# Shaping a nanobody against a DUF5615 protein

The target is a bacterial DUF5615 domain-containing protein.

Target sequence: MKFIVDAQLPPALAEWLGGQGHDAVHAMNSVGVHAPDSAVWDAAKREDRVIVTKDRDFAVWASARRAGPQVVWLRLGNATTHSLLAWLEPRWPSILALLLEETRLVEVRA

Starting nanobody, numbered sequentially along the chain: QVQLQESGGGLVQPGGSLRLSCAASGFTFSDYLMSWVRQAPGEGREWVSDIASDGSRAFYADSVKGRFTIARDNVKNTLYLLMDSLKSDDTAVYYCARRSKQTVTIDESGYHWGQGTQVTVSS

Folding the sequences together gives this model.
């Protein structure tokens, strides 16, 4: 699948998704680290990418619209990159299963 | 109203096998991804496996890969879990669970739950 990782998340998450066989970009290598949320949304829509984010605004937009990018909303507090990936890895198969079912918003709670 | 009823649990020796079933009614079963989730005594619920709405793909927790097989029959509206090489750590109540289609929370709140069936692995 294709992903865009929001600027608040580490670039290593995009690299990790690449290691899982996905096409993932970090926002710094697409729209830029300071781009507004609308630019990330529009790039994801244009490129058929799932947005991976910690930002509630993308979750609200995904819930409110019938069309547009799918969103994975990671509700993890402050964490090192290592802790984030260790937390995400056992959850990833279920997240992927839902994305393949065309689920609009996948909220992942700690 | 959504109804999920699990069966097939019981007492089994380590290395043994069980087949769990879940009868679904009150919704279009073939439209939904279905899940098995388990709860060991004194612990939170642990995701076990998902199966795509059409049965084309299955996903497993690392703790059960290679030992458990999820399956579904969309004609009979039934979900299955075939459990092989059972270990004492597999002792839990096993729940059949349905996820919503559009917005899903990955934790306990994102499911519609069955009653559960007890699996006990003991020598």
């Amino acid at each position: 699948m294709k992903f865009i990782v929001d600027a608040q998340l580490p670039p290593a998450l995009a690299e990790w998704l690449g290691g899982q066989g996905h096409d993932a970009v970090h926002a710094m290598n697409s729209v830029g680290v300071h781009a507004p949320d609308s630019a990330v949304w529009d790039a994801a829509k244009r490129e058929d990418r799932v947005i991976v984010t910690k930002d509630r605004d993308f979750a609200v937009w995904a819930s409110a619209r019938r069309a547009g990018p799918q969103v994975v909303w990671l509700r993890l507090g402050n964490a090192t990159t290592h802790s984030l990936l260790a937390w995400l890895e056992p959850r990833w198969p279920s997240i992927l299963a839902l994305l393949l079912e065309e689920t609009r918003l996948v909220e992942v709670r700690a | 109203q959504v109804q999920l009823q699990e069966s097939g649990g019981g007492l089994v020796q380590p290395g043994g096998s069980l087949r769990l079933s879940c009868a679904a009614s009150g919704f279009t079963f073939s439209d939904y991804l279905m899940s098995w989730v388990r709860q060991a005594p004194g612990e939170g619920r642990e995701w076990v496996s998902d199966i795509a709405s059409d049965g084309s793909r299955a996903f497993y927790a690392d703790s059960v890969k290679g030992r458990f097989t999820i399956a579904r029959d969309n004609v009979k509206n039934t979900l299955y879990l075939l459990m092989d090489s059972l270990k004492s750590d597999d002792t839990a109540v096993y729940y059949c669970a349905r996820r919503s289609k559009q917005t899903v929370t990955i934790d306990e709140s994102g499911y519609h739950w069955g009653q559960g069936t007890q699996v006990t692995v003991s020598s």

Every structure and binding outcome here is computed, not measured.

## The CDR2 and CDR3 loops

Problem: With D54S and R57I in the binder's CDR2, is binding tightened or loosened?

Solution: Loosened, by prediction. Binder R57 lies against target L100, while D54 has no steady partner. The variant cannot be placed reliably, so neither change can be singled out. The start remains the parent, the best design so far.

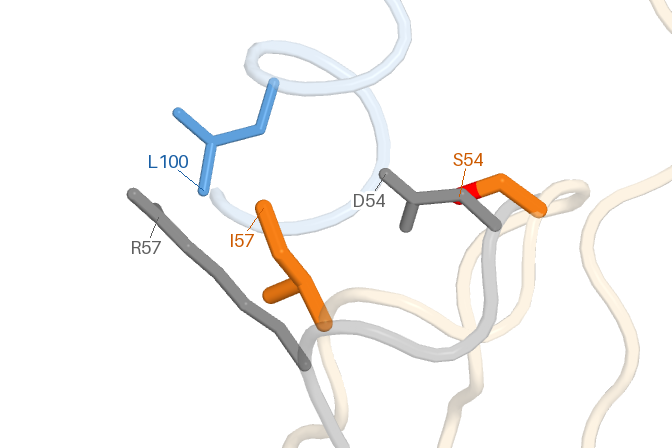
R57I and D54S near target L100, with old side chains gray, new ones orange and target residues blue. Only one of the repeated predictions is pictured each time, with dashes for its possible hydrogen bonds; the text counts only contacts that most of the models share.

Problem: Do V104R and S109E in CDR3 improve binding, or are they a liability?

Solution: They are a large predicted liability. Binder V104 touches target L98 and T103 and pairs its backbone with L105 and E107, whereas binder S109 only grazes target R109. No dependable complex emerges, perhaps because a long, charged arginine fits poorly in valine's place.

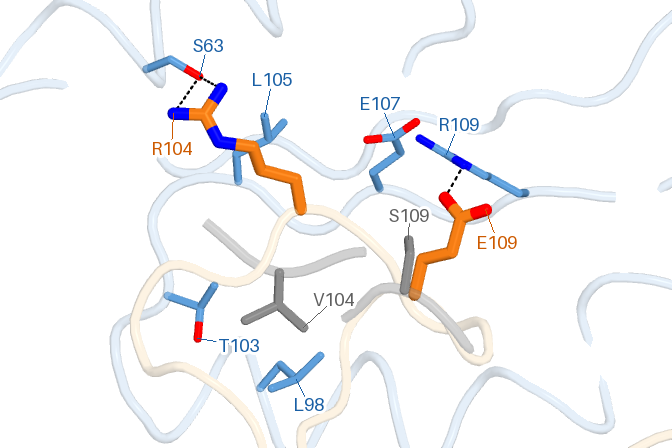
V104R and S109E with target L98, T103, L105, E107 and R109.

Problem: Do R57L and F59R in CDR2 leave affinity intact?

Solution: No, predicted affinity drops. Binder F59 covers target P93, L96 and A97, and binder R57 meets target L100. The new placement is uncertain, but trading an aromatic ring for a charge plausibly ill suits this nonpolar patch.

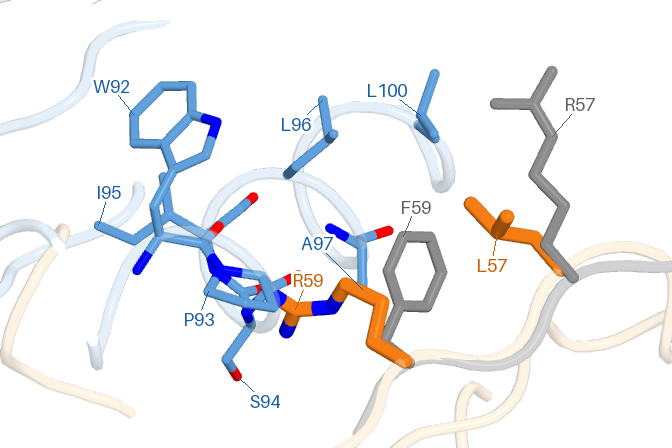
F59R and R57L laid onto the parent's pose, near target P93, L96, A97 and L100.

Problem: Does I106L in CDR3 tighten or loosen binding?

Solution: It tightens predicted binding, and this design becomes the parent. Leucine keeps isoleucine's backbone hydrogen bonding to target E107 and its contacts with S94, I95 and V108, but gives up L98 and V106. Its different branching may fit more comfortably, though the contacts alone do not explain the gain.

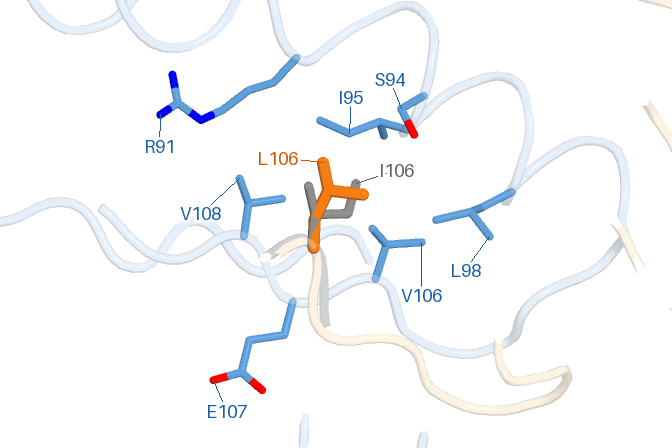
I106L among target S94, I95, L98, V106, E107 and V108.

Problem: Is A52L in CDR2 an improvement or a liability?

Solution: It improves modelled binding and is carried forward. Alanine only brushes target E101, while leucine reaches A97, L100 and E101, probably filling spare room along the helix. Binder L33 also gains contact with target L98, and binder L106 with target R91.

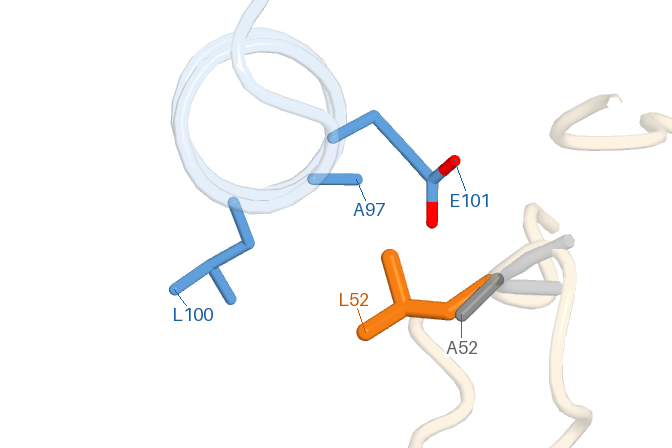
A52L beside target A97, L100 and E101.

Problem: Do S100N and Q102D in CDR3 leave affinity unchanged?

Solution: No, computed affinity actually increases, and both changes stay. Binder position 100 has no steady contact either way, and D102 keeps glutamine's backbone bonds to target R104 and L105. Binder K101 loses its backbone bond to target T103. A negative charge near target R104 may help, but neither change is tested alone.

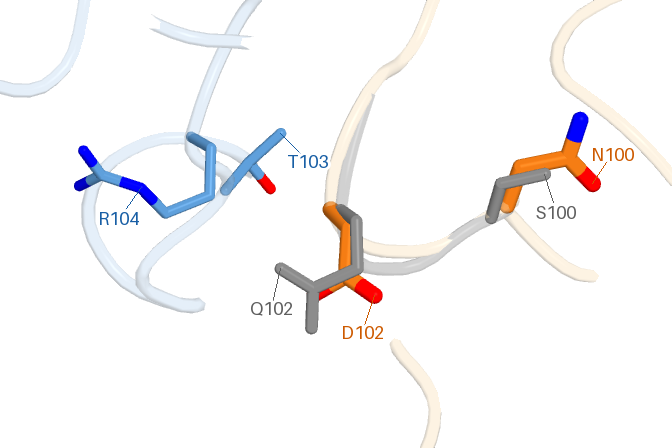
Q102D and S100N near target T103 and R104.

## The face against the target helix

Problem: With R57W in CDR2, is binding tightened or loosened?

Solution: Loosened, the prediction suggests. Arginine rests against target L100, whereas tryptophan finds no lasting contact. The flexible arginine stem seems to reach a surface that the rigid ring misses.

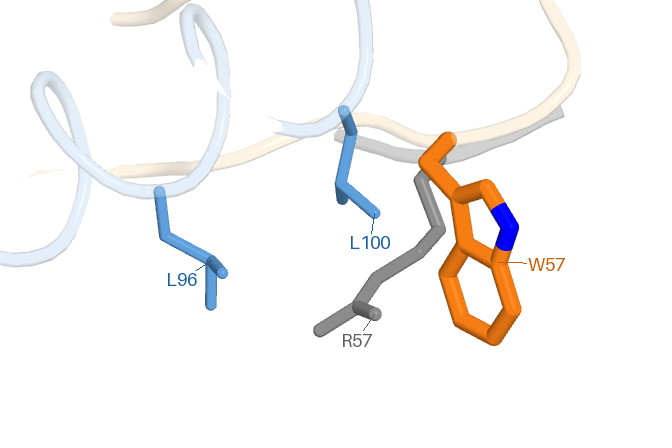
R57W near target L96 and L100.

Problem: Do L52F in CDR2 and R99M in CDR3 help binding or hurt it?

Solution: They hurt predicted binding badly. In the parent, L52 meets target A97, L100 and E101, while binder R99 hydrogen-bonds to target S94 and touches L98. The variant has no trustworthy placement. Crowding by the ring or loss of arginine's polar tip could be responsible.

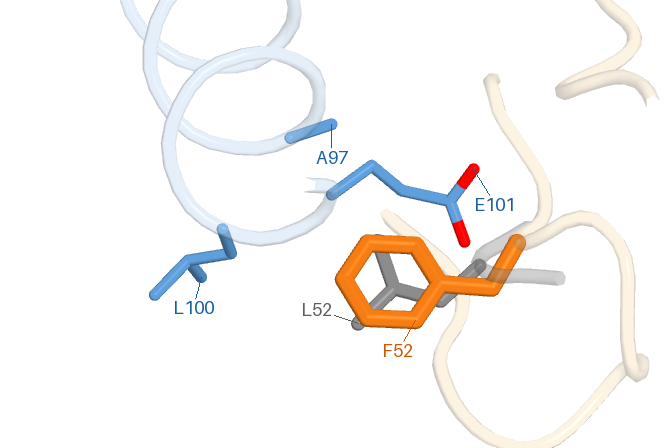
L52F beside target A97, L100 and E101.

Problem: Is affinity intact after F59I in CDR2 and D102T in CDR3?

Solution: No, modelled affinity falls steeply. Binder I59 keeps target A97 and L100 but loses P93 and L96. Binder T102 touches target T103 and pairs its backbone with E107 instead of R104 and L105, suggesting that the strand pairing has slipped.

As the binder shifts, its T103 gains target R109, and its V104 gains target R91 and S94. Its W47 and D50, however, lose hydrogen bonds to target S94, and its L33 leaves target L98.

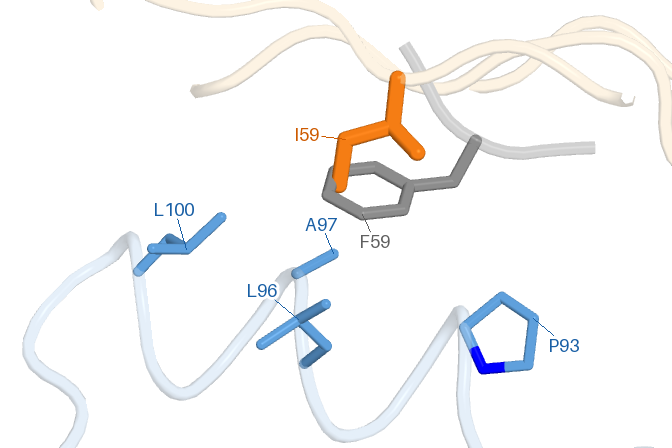
F59I with target P93, L96, A97 and L100.

Problem: Does F59Y alone tighten or loosen binding?

Solution: It is predicted to loosen it. Tyrosine retains target P93 and A97 but lets go of L96 and L100. The added hydroxyl may keep the ring from settling against these leucines.

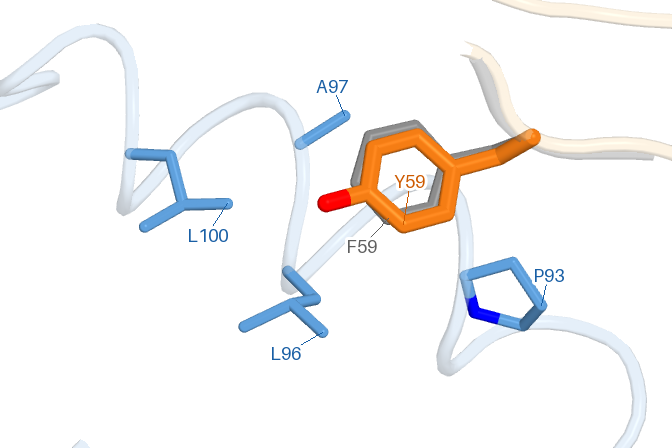
F59Y with target P93, L96, A97 and L100.

Problem: Do L33Y in CDR1 and D107E in CDR3 improve binding, or are they a liability?

Solution: They are a severe predicted liability. Binder L33 nestles against target A97, L98 and E101, and binder D107 forms a salt bridge with target R109. Both replacements are larger and either might strain the fit, but the new complex is too uncertain to tell.

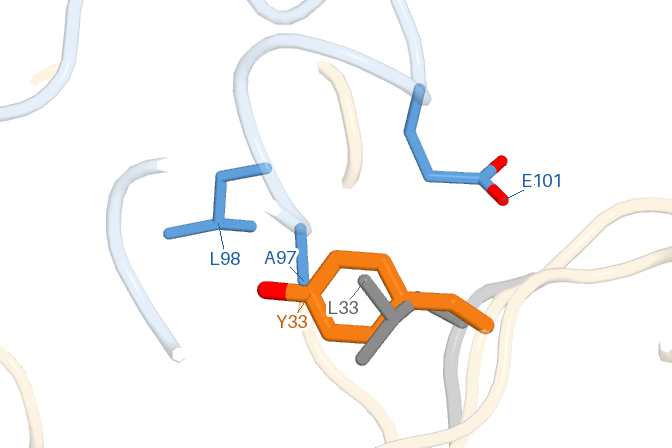
L33Y laid onto the parent's pose, near target A97, L98 and E101.

## Along the target strand

Problem: Do T103I and E108D in CDR3 leave affinity as it is?

Solution: No, predicted affinity rises, making this the parent. Threonine touches only target L105, while isoleucine also reaches S63 and R104. Binder position 108 has no steady partner before or after. Broader nonpolar contact is a plausible reason, although the two changes are not separated.

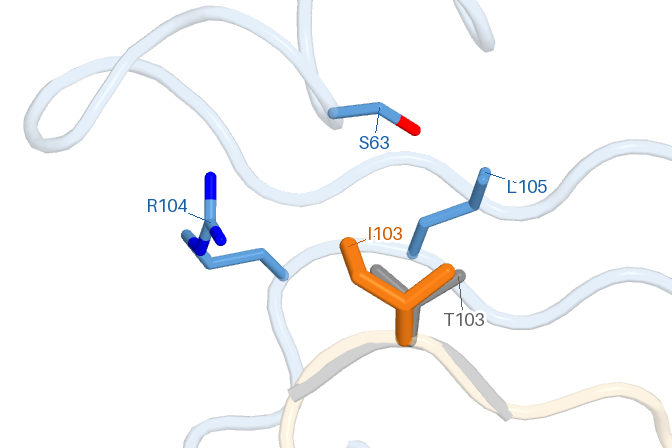
T103I beside target S63, R104 and L105.

Problem: With D102H in CDR3, is binding tightened or loosened?

Solution: Loosened, as modelled. In this parent, D102 lies against target R104 and forms a salt bridge with it. Histidine keeps only the backbone bonds to target R104 and L105, and binder I103 also loses R104. The negative charge appears to matter.

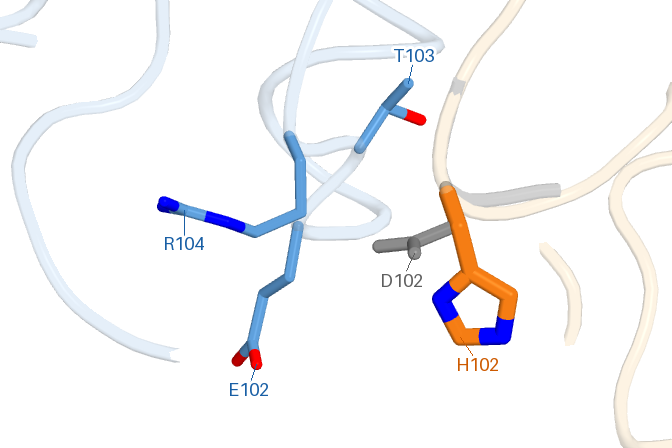
D102H near target E102, T103 and R104.

Problem: Is D102S an improvement or a liability?

Solution: A predicted liability. Serine preserves the backbone pairing, but the salt bridge goes, as does the packing of binder positions 102 and 103 against target R104. That small serine and larger histidine both fall short points to charge more than size.

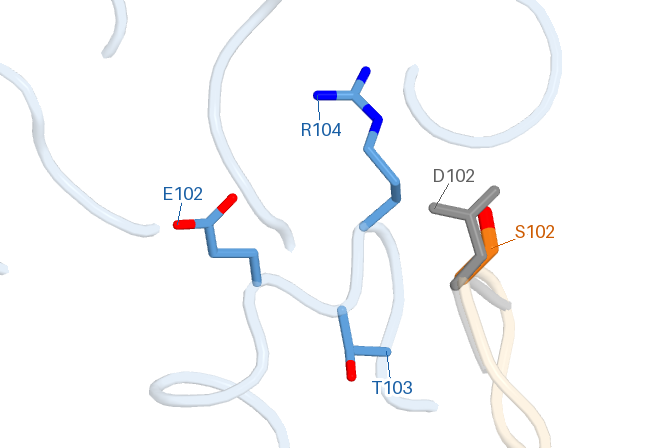
D102S near target E102, T103 and R104.

## Across the helix and its adjoining loop

Problem: Do F59N in CDR2 and R99K in CDR3 leave affinity intact?

Solution: No, expected affinity drops sharply. The parent's F59 covers target P93, L96 and A97, and its R99 touches target L98. The variant's contacts cannot be read reliably. Small, polar asparagine seems a poor substitute for the ring, though lysine may contribute too.

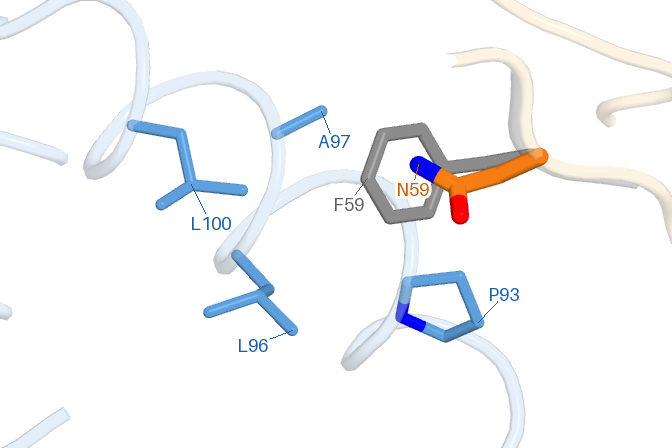
F59N with target P93, L96, A97 and L100.

Problem: Do L33Y in CDR1 and L52Q in CDR2 tighten or loosen binding?

Solution: They greatly loosen predicted binding. The two binder leucines together cover target A97, L98, L100 and E101, and no convincing complex forms without them. Added bulk or polarity may spoil that fit.

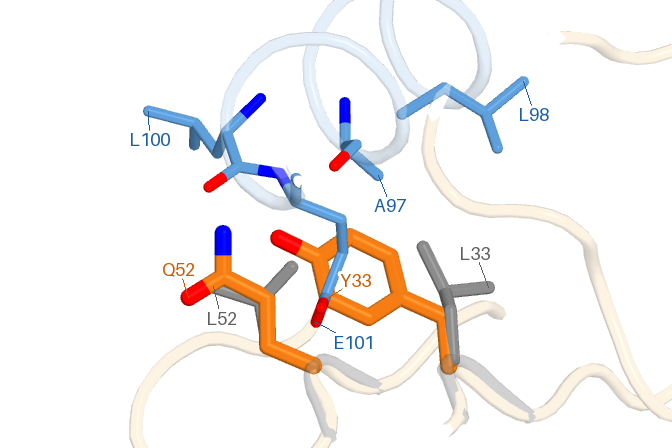
L33Y and L52Q laid onto the parent's pose, near target A97, L98, L100 and E101.

Problem: Do L52K in CDR2 and D102L in CDR3 help binding or hurt it?

Solution: They hurt computed binding severely. Binder K52 still touches target E101 and hydrogen-bonds to the L100 backbone, but loses the packing against A97 and L100. Binder L102 keeps its backbone pairing and contact with target R104, without the salt bridge.

Elsewhere, binder W47, F59 and K101 gain contacts with target S94, L100 and T103, respectively, while binder I103 and L106 lose target R104 and R91. The gains apparently cannot offset the lost packing and charge pairing.

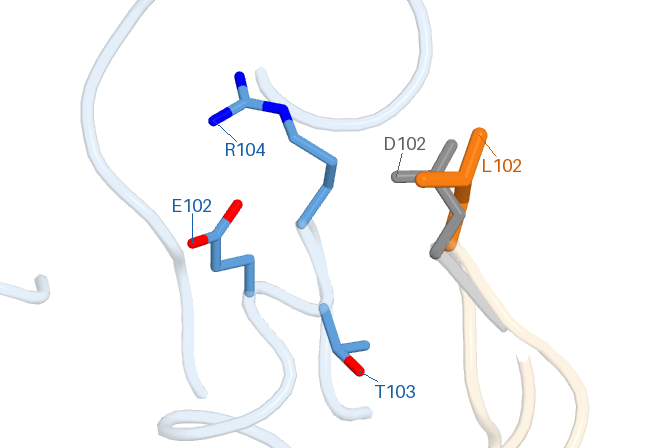
D102L near target E102, T103 and R104.

## The whole interface

The best design carries A52L, S100N, Q102D, T103I, I106L and E108D. It is predicted to bind far better than the start, with a confidently modelled interface.

Final sequence: QVQLQESGGGLVQPGGSLRLSCAASGFTFSDYLMSWVRQAPGEGREWVSDILSDGSRAFYADSVKGRFTIARDNVKNTLYLLMDSLKSDDTAVYYCARRNKDIVTLDDSGYHWGQGTQVTVSS

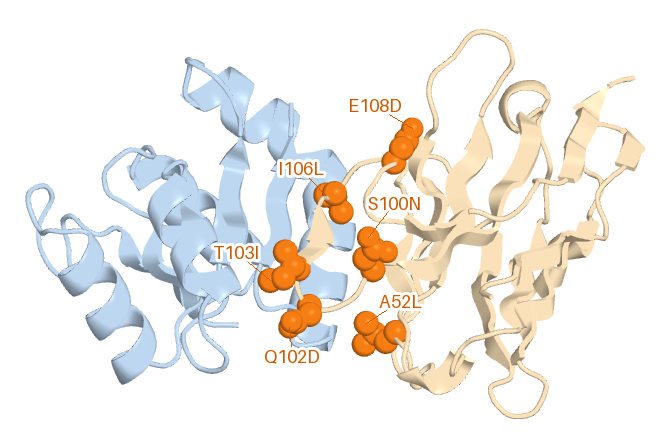
The final complex, with the target pale blue, the binder pale orange and side chains that differ from the start as orange spheres.

Against the target helix, the predictions favor leucines at binder positions 33 and 52, phenylalanine at 59 and arginine at 57. Polar contacts accompany this packing: binder W47 and D50 hydrogen-bond to target S94, and binder S53 to target E101.

Along the target strand, they favor backbone pairing through binder positions 102, 104 and 106, with aliphatic side chains at I103, V104 and L106. Aspartates at binder 102 and 107 bracket this stretch, meeting target R104 and R109.

They disfavor tryptophan at binder 57, tyrosine at 59 and removing the charge at 102. Paired changes also argue, less directly, against aromatic or polar replacements at 33 and 52, arginine at 104, and giving up R99 or the ring at 59.